# A nanobody against a helix-turn-helix regulator

The binder covers a surface where helices, strands and a loop meet, offering aromatic rings, prolines and positively charged arginines. It belongs to a helix-turn-helix transcriptional regulator from Pseudomonadota, and the binder is a 115-residue nanobody. Every structure and every shift in binding described here comes from computation, with no measurement to confirm it.

Target sequence: MRTRAPSAATVKLLAALLQQPQAYRYGYELMKTTGLESGTLYPILARLLERNFLQAEWRPAREEGRPPRHAYRLTNTGAAYAAEHAAPKSRARPTKQKTRPA

Starting nanobody: QVQLQESGGGLVQPGGSLRLSCAASGSTGLIDEEGWYRQPPGKQREWVATIDRIGSTNYADSVKGRFAISRDNAKNTVYLQMNDLKPEDTAVYYCNAIEGEADSWGQGTQVTVSS

This is the structural model for those sequences.
């Protein structure tokens, strides 16, 4: 498996998906969360789908009469990749962020 | 603002083919889906086909296998290839673009299938 570091835009997308890794998100929600436009976001989604890091599903639209919309979530393989490359690295700088139980 | 312009409609015999085009202009950076709807005479507008920005497609059962939607990202243009046309395909065809919860619509192009 390749472990090459992803682009900054890809990191933004993976981080957004990791916030709720079990939830399907529509592309427009991911654009809003990441600040990426469709011309940048959708090629990344396509590459992650080709690598089996995402799965997609046609899910019901909120508006009546509209057909289902395509939504995305991480696969198990994608979640592992995202955790490796896009999660905060377990906050590896504890001196600035003291680890305290709430 | 997204502006949509359809073209390619016309009169065709049953069994014939047409290709519709929908050119998008204006601020297209937030479009996440595009598609085609149609309004047959005296009926409500009905969905025909959708394509998302990664090229995944979905079709109404009545056109599946006969129609193909595609997108040319460089031209900001969506196409609907309509094959094996039937009289019941007669309608005004509308292009649609979706930006999150907002829709943009073209003015429509007439397709008439008649012997």
């Amino acid at each position: 498996m390749r472990t090459r570091a992803p682009s900054a835009a890809t990191v933004k997308l993976l981080a957004a998906l990791l916030q709720q890794p079990q939830a399907y998100r529509y592309g427009y929600e991911l654009m809003k969360t990441t600040g990426l436009e469709s011309g940048t976001l959708y090629p990344i989604l396509a590459r992650l789908l080709e690598r089996n890091f995402l799965q997609a599903e046609w899910r019901p639209a909120r508006e009546e009469g509209r057909p289902p919309r395509h939504a995305y979530r991480l696969t198990n393989t994608g979640a592992a990749y995202a955790a490796e490359h896009a999660a905060p690295k377990s906050r590896a700088r504890p001196t600035k962020q003291k680890t305290r139980p709430a | 603002q997204v502006q949509l312009q359809e073209s390619g409609g016309g009169l065709v015999q049953p069994g014939g083919s047409l290709r519709l085009s929908c050119a998008a202009s204006g601020s297209t950076g937030l479009i996440d889906e595009e598609g085609w709807y149609r309004q047959p005479p005296g009926k409500q507008r009905e969905w025909v086909a959708t394509i998302d920005r990664i090229g995944s497609t979905n079709y109404a059962d009545s056109v599946k296998g006969r129609f193909a939607i595609s997108r040319d990202n460089a031209k900001n243009t969506v196409y609907l290839q309509m094959n094996d046309l039937k009289p019941e395909d007669t309608a005004v065809y509308y292009c649609n673009a979706i930006e999150g919860e907002a829709d943009s619509w073209g003015q429509g192009t007439q397709v008439t299938v008649s012997s």

Residues are numbered sequentially along each chain, without an antibody numbering scheme. Substitutions are always in the binder, and each variant is compared with the parent sequence, the best design up to that point.

## The target's arginines and helices

Q: Binder D103, in CDR3, forms a salt bridge with target R66. D103E: keep or toss, binding-wise?

A: Toss; predicted binding worsens. The variant has no reliable docking position, so there are no contacts to explain why. Glutamate keeps the charge, but its extra length may place that charge poorly.

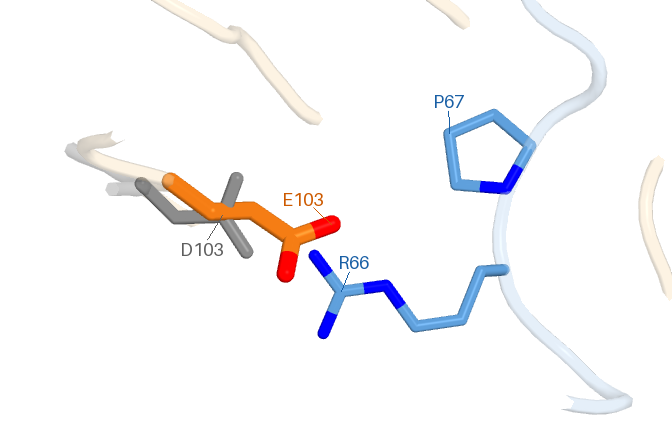
D103E is shown near target R66 and P67, with the old side chain gray, the new one orange and the target's residues blue. These views use one predicted model apiece and draw its polar contacts as dashes; some don't hold up in repeat predictions, and the text doesn't count them.

Q: In CDR1, the backbone of I31 hydrogen-bonds to target S38, and E33 forms a salt bridge with target R69. Is I31R+E33Q worth pursuing for binding?

A: No, it is predicted to bind worse, and its placement is again uncertain. Removing a negative charge and adding a positive one might be unwelcome near an arginine, but this variant cannot separate the two effects.

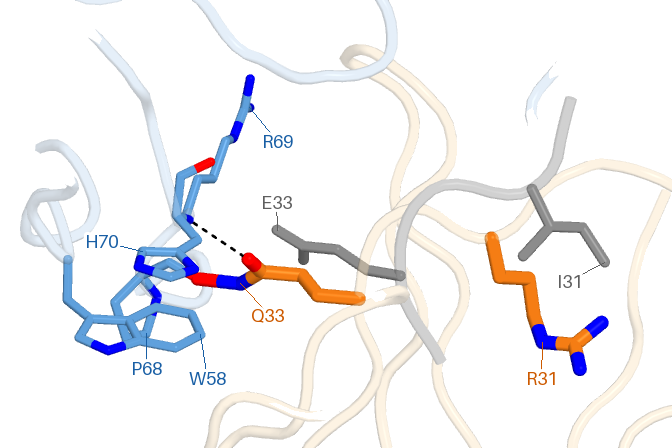
I31R+E33Q is shown with target W58, P68, R69 and H70.

Q: E33 pairs with target R69, while in CDR2, R53 lies against target S38 and Y42, and N58 against target W58. Is E33Q+R53K+N58I a stronger or weaker binder than the parent sequence?

A: Stronger, as modelled, and it becomes the parent sequence. Q33 gives up the salt bridge but stays against R69 and hydrogen-bonds to the backbone of target P68. K53 keeps Y42, and I58 touches both W58 and P68. Binder W47, T50 and D52 also gain contacts with those last two residues, so a closer fit there may be the benefit. No single substitution can claim it, though E33Q's presence casts suspicion on I31R in the previous variant.

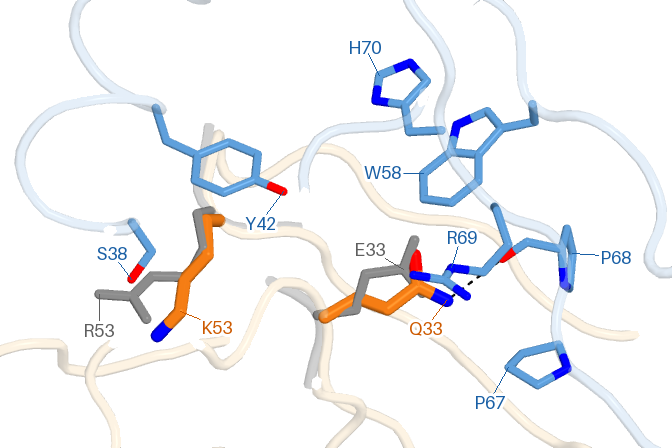
E33Q and R53K are shown with target S38, Y42, P68 and R69.

Q: D32 touches target Y28 and Y42 and pairs with R69, K53 rests on Y42, and D103 pairs with target R66. D32W+K53M+D103W: keep or toss?

A: Toss; computed binding worsens, and no dependable pose emerges. Bulky rings replace the acidic partners of both arginines, a plausible cost, although K53M may contribute too.

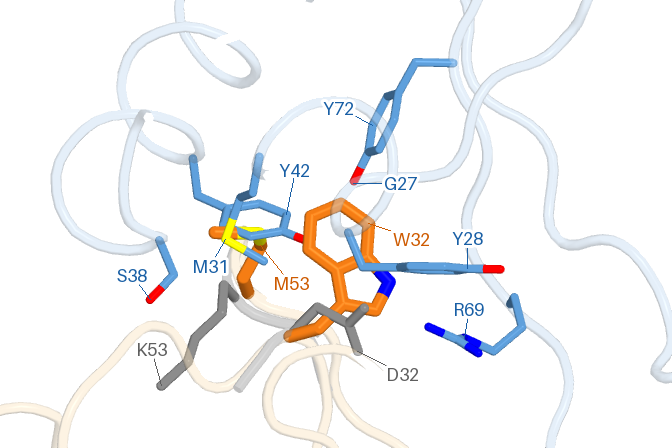
D32W and K53M, laid onto the earlier design's pose, are shown with target Y28, M31, Y42 and R69.

## Target S38 and the strand surface

Q: G29 hydrogen-bonds through its backbone to target S38. D52, in CDR2, touches target W58 and H70 and hydrogen-bonds to H70 and Y72. Is G29N+D52G worth pursuing?

A: Not for binding; the prediction is essentially unchanged, and the parent sequence stays. N29 preserves the backbone bonds, which need no particular side chain. G52 only grazes W58, but binder I54 now touches H70 and S56 hydrogen-bonds to it, perhaps compensating for the missing aspartate.

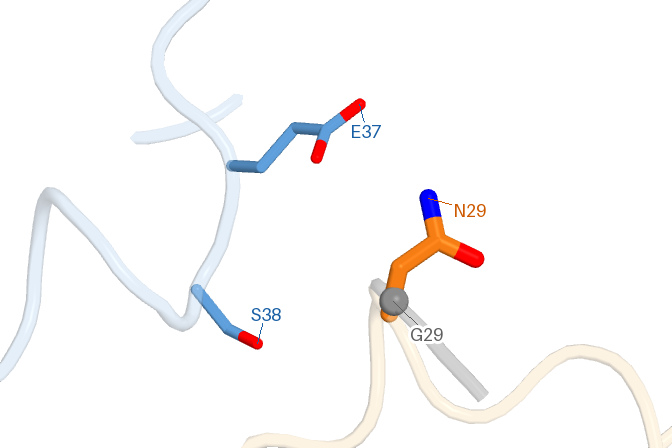
G29N is shown beside target E37 and S38.

Q: D52 still lies against target W58 and H70, bonded to H70 and Y72. Is D52A stronger or weaker than the parent sequence?

A: Much stronger, by prediction, and it is carried forward. A52 retains contact with W58 and H70, binder S56 takes over hydrogen bonding to H70, and I54 reaches target L49. Burying a carboxylate among aromatic rings probably costs more than its hydrogen bonds repay. Alanine avoids that cost while supplying a methyl group that glycine lacks.

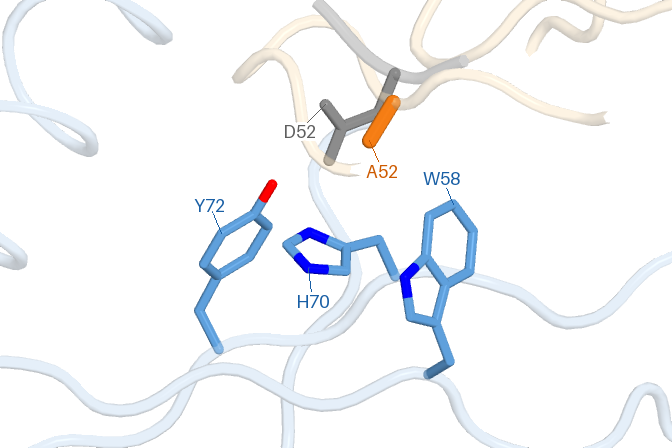
D52A is shown with target W58, H70 and Y72.

## CDR1 beside target Y28 and M31

Q: Binder L30 nestles against target Y28 and M31. L30R: keep or toss?

A: Toss; modelled binding worsens. R30 merely brushes target M31 and S38, and a new contact between binder I54 and target Y72 does not make up for it. A charged side chain probably suits this greasy patch poorly.

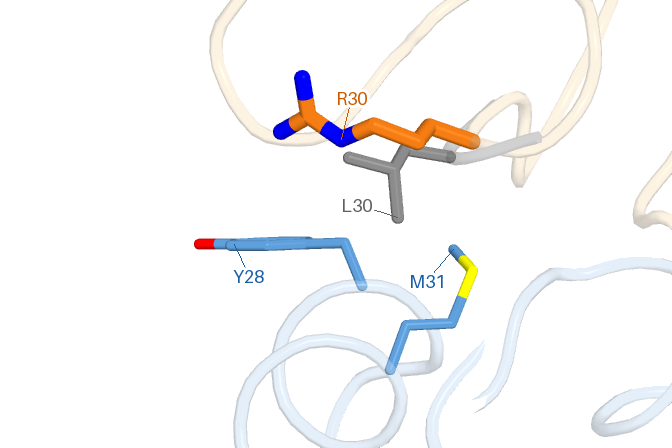
L30R is shown beside target Y28 and M31.

Q: With L30 again resting on target Y28 and M31, is L30I worth pursuing?

A: No, it is expected to bind worse. I30 hardly reaches M31, and binder D32 loses a hydrogen bond to the backbone of Y28, although I98 gains contact with target R69. Isoleucine is as hydrophobic as leucine but branches nearer the backbone, so shape seems to matter too.

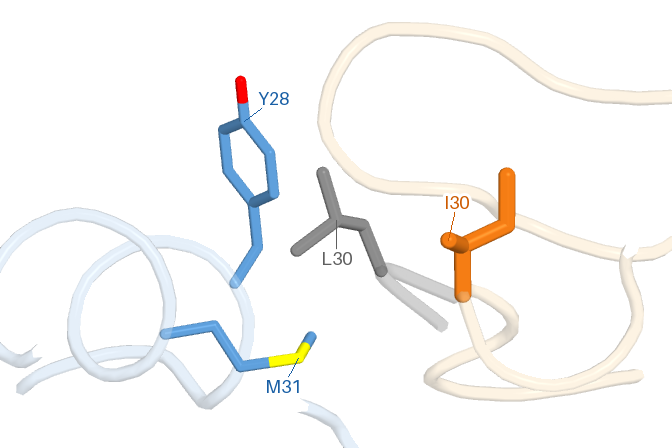
L30I is shown beside target Y28 and M31.

## CDR2 and CDR3 around target W58 and R69

Q: T50, in CDR2, touches target W58, while I98, in CDR3, skims target R66, P67 and R69. Is T50V+I98L stronger or weaker than the parent sequence?

A: Stronger in the prediction, so both substitutions are adopted. V50 contacts W58 and P67, and L98 settles against R69. Binder Q33, K53 and I54 also pick up target W58, S38 and Y72, respectively. Trading a hydroxyl for a methyl should suit a tryptophan and proline surface, and leucine may fit better along the arginine, but their shares are unknown.

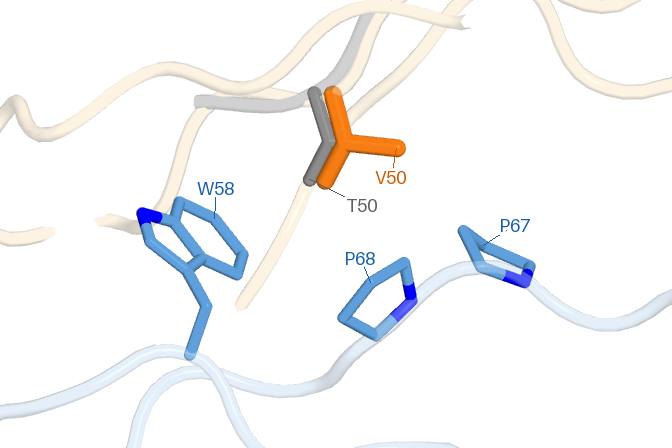
T50V is shown with target W58, P67 and P68.

Q: A52 sits against target W58 and H70, T57 is at the fringe of W58, and D103 pairs with target R66. A52M+T57Y+D103V: keep or toss?

A: Toss; predicted binding worsens sharply. M52 extends to target Y42, Y57 remains peripheral, and V103 has no lasting target contact. Binder L30 loses target Y28 and M31, and Q33 loses W58. Methionine may wedge the surfaces apart, though the lost salt bridge could also matter.

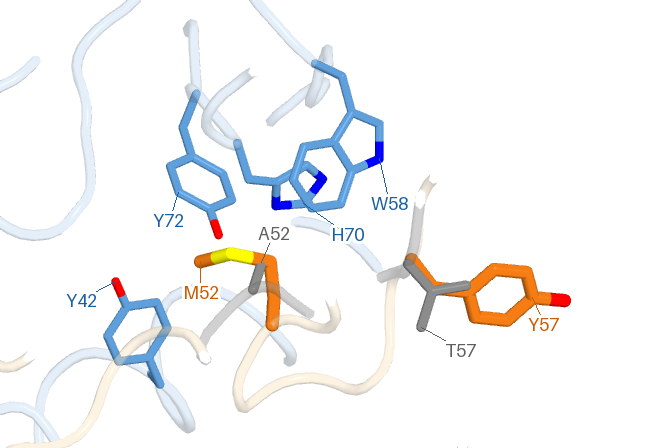
A52M and T57Y are shown with target Y42, W58, H70 and Y72.

Q: K53 lies along target S38 and Y42, and L98 along target R69. Is K53I+L98W worth pursuing?

A: No, it is computed to bind far worse. I53 keeps only Y42, while W98 spans target R66 and R69. Binder E101 gains a hydrogen bond to target Y28, but L30 and E99 lose that ring, and I54 loses Y42. Either substitution could be shifting the binder away from its fit on the helices.

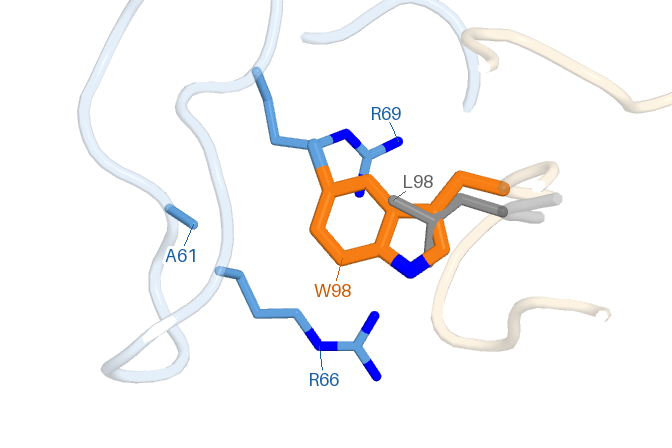
L98W is shown with target A61, R66 and R69.

Q: D32 touches target Y28, hydrogen-bonds to its backbone and pairs with target R69, which L98 also contacts. Is D32E+L98V stronger or weaker than the parent sequence?

A: Neither; it is modelled as about on par, and the parent sequence stands. E32 keeps the hydrogen bond and salt bridge, suggesting that either acid can serve here. V98 only grazes target R66, Q33 loses target W58, and G100 loses its backbone bond to R69, at no evident net cost.

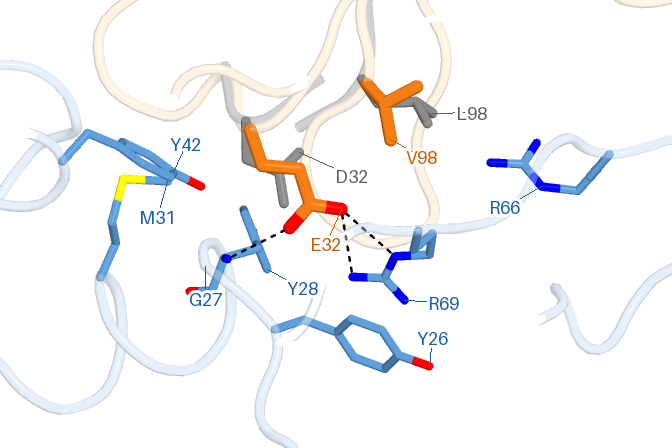
D32E+L98V is shown with target Y28, R66 and R69.

Q: The backbone of G100, in CDR3, hydrogen-bonds to target R69. G100S: keep or toss?

A: Toss; expected binding worsens. S100 makes only glancing contact with target Y28 and R69. Binder T57 gains a backbone bond to target W58, but L30 loses Y28 and M31, and K53 loses S38. Since G100's bond also vanished in the previous variant without apparent harm, the likelier cost is a wider shift caused by adding a side chain here.

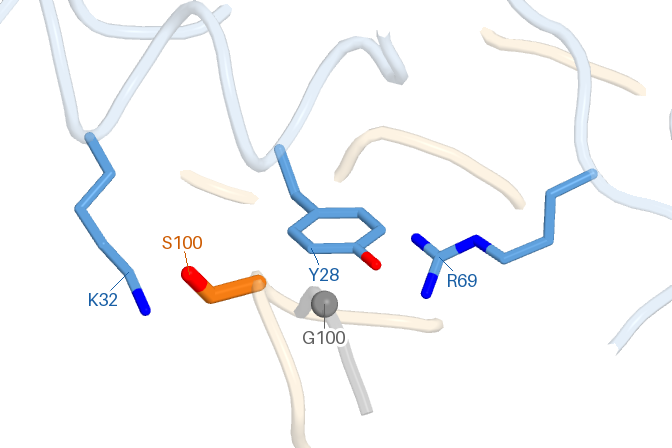
G100S is shown with target Y28, K32 and R69.

## The flanking loops and the CDR2 patch

Q: G29 bonds through its backbone to target S38, L30 touches target Y28 and M31, and D103 pairs with target R66. Is G29S+L30W+D103Q worth pursuing?

A: Not for binding; it is predicted to be about the same and is set aside. S29 keeps the backbone bonds and adds target E37, while W30 covers target M31, L36 and E37. Q103 stays against R66, and binder E101 takes up the salt bridge. These replacements may offset what is lost, including Q33's bond to the backbone of target H70.

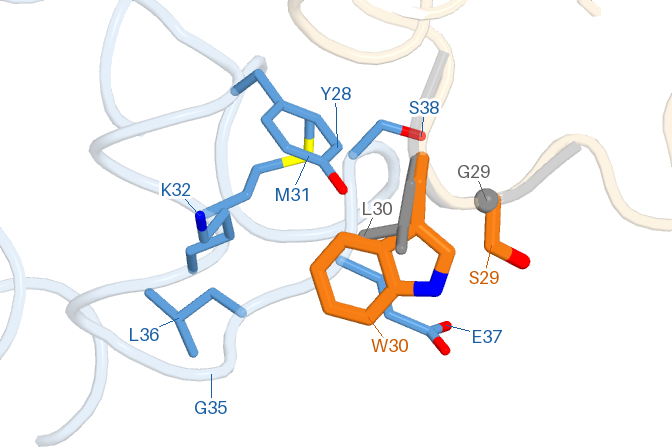
G29S and L30W are shown with target Y28, M31, L36, E37 and S38.

Q: Binder I58 contacts target W58 and P68. Is I58N, a return to the starting residue, stronger or weaker than the parent sequence?

A: Neither, by computation, so I58 remains. N58 touches the same residues, and binder S56 and T57 gain hydrogen bonds to target W58. This hints that the earlier gain from E33Q+R53K+N58I owed little to isoleucine, although the surroundings have changed since.

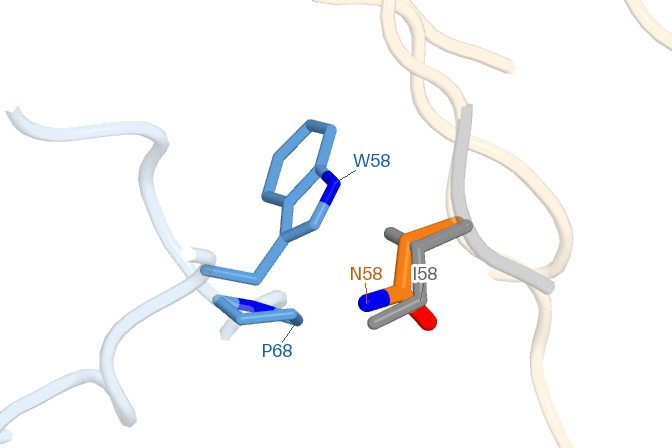
I58N is shown with target W58 and P68.

Q: A52 and S56 both lie against target W58 and H70, with S56 hydrogen-bonded to H70. A52R+S56D: keep or toss?

A: Toss; modelled binding worsens greatly. R52 hydrogen-bonds to target H70 and Y72, but D56 has little contact left. Binder D32 loses its salt bridge with target R69, and Q33 loses W58 and its bond to the backbone of H70. Crowding and buried charge are likely causes, though neither substitution is tested alone.

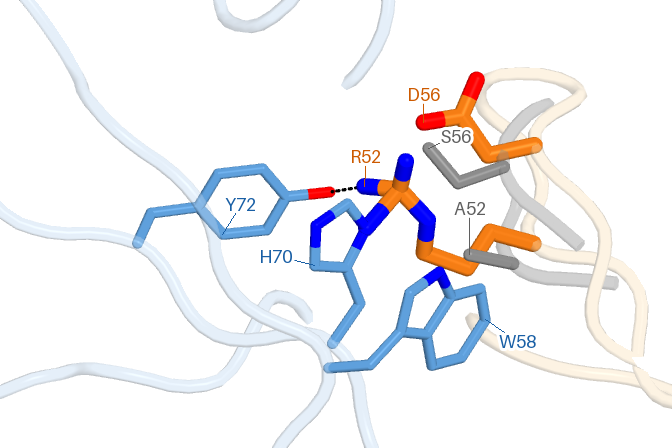
A52R+S56D is shown with target W58, H70 and Y72.

Q: I54, in CDR2, sits among target Y42, L45, A46, L49 and Y72. Is I54T worth pursuing?

A: No, it is predicted to bind worse. T54 adds hydrogen bonds to target H70 and Y72 but gives up L45 and A46, while binder L30, Q33 and K53 also lose contacts. A smaller, polar side chain probably underfills this hydrophobic pocket.

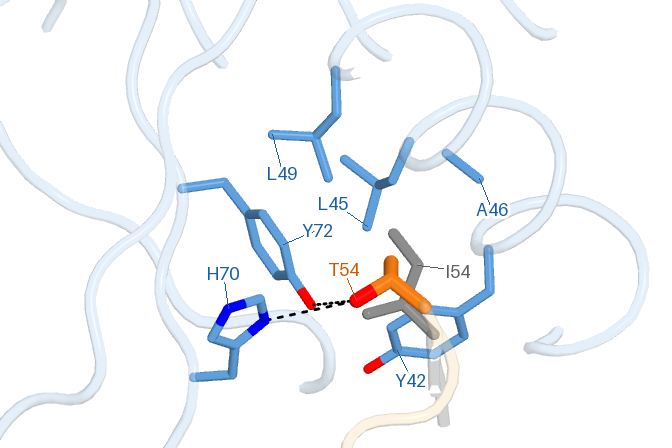
I54T is shown with target Y42, L45, A46, L49, H70 and Y72.

## The whole interface

The best design carries E33Q+T50V+D52A+R53K+N58I+I98L. It is predicted to bind far better than the starting nanobody, with a confidently modelled interface.

Final nanobody: QVQLQESGGGLVQPGGSLRLSCAASGSTGLIDQEGWYRQPPGKQREWVAVIAKIGSTIYADSVKGRFAISRDNAKNTVYLQMNDLKPEDTAVYYCNALEGEADSWGQGTQVTVSS

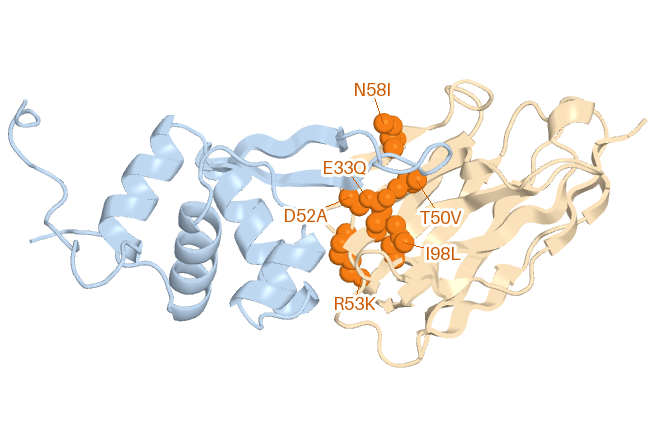
The final complex is shown with the target pale blue, the binder pale orange and the side chains that differ from the start as orange spheres.

What does this target want? The predictions favor a close, largely nonpolar CDR2: alanine at binder position 52 against target W58 and H70, and isoleucine at 54 in the pocket lined by Y42, L45, A46, L49 and Y72. Binder S56 supplies a hydrogen bond to H70, while V50 and framework Y37 and W47 cover the target's P67–P68 stretch.

On the helices, they favor leucine at binder position 30, backbone bonds from 29 to target S38, and glycine at 100 near target Y28 and R69. The target's arginines are met by acids at binder positions 32 and 103, though E101 may stand in for the latter. Q33, K53 and L98 are supported only as parts of combinations, and binder position 58 accepts either isoleucine or asparagine.

The predictions argue against arginine or isoleucine at 30, serine at 100, glutamate at 103 and, less directly, bulk at 52. They also discourage trading a snug nonpolar fit at 52 or 54 for extra hydrogen bonds.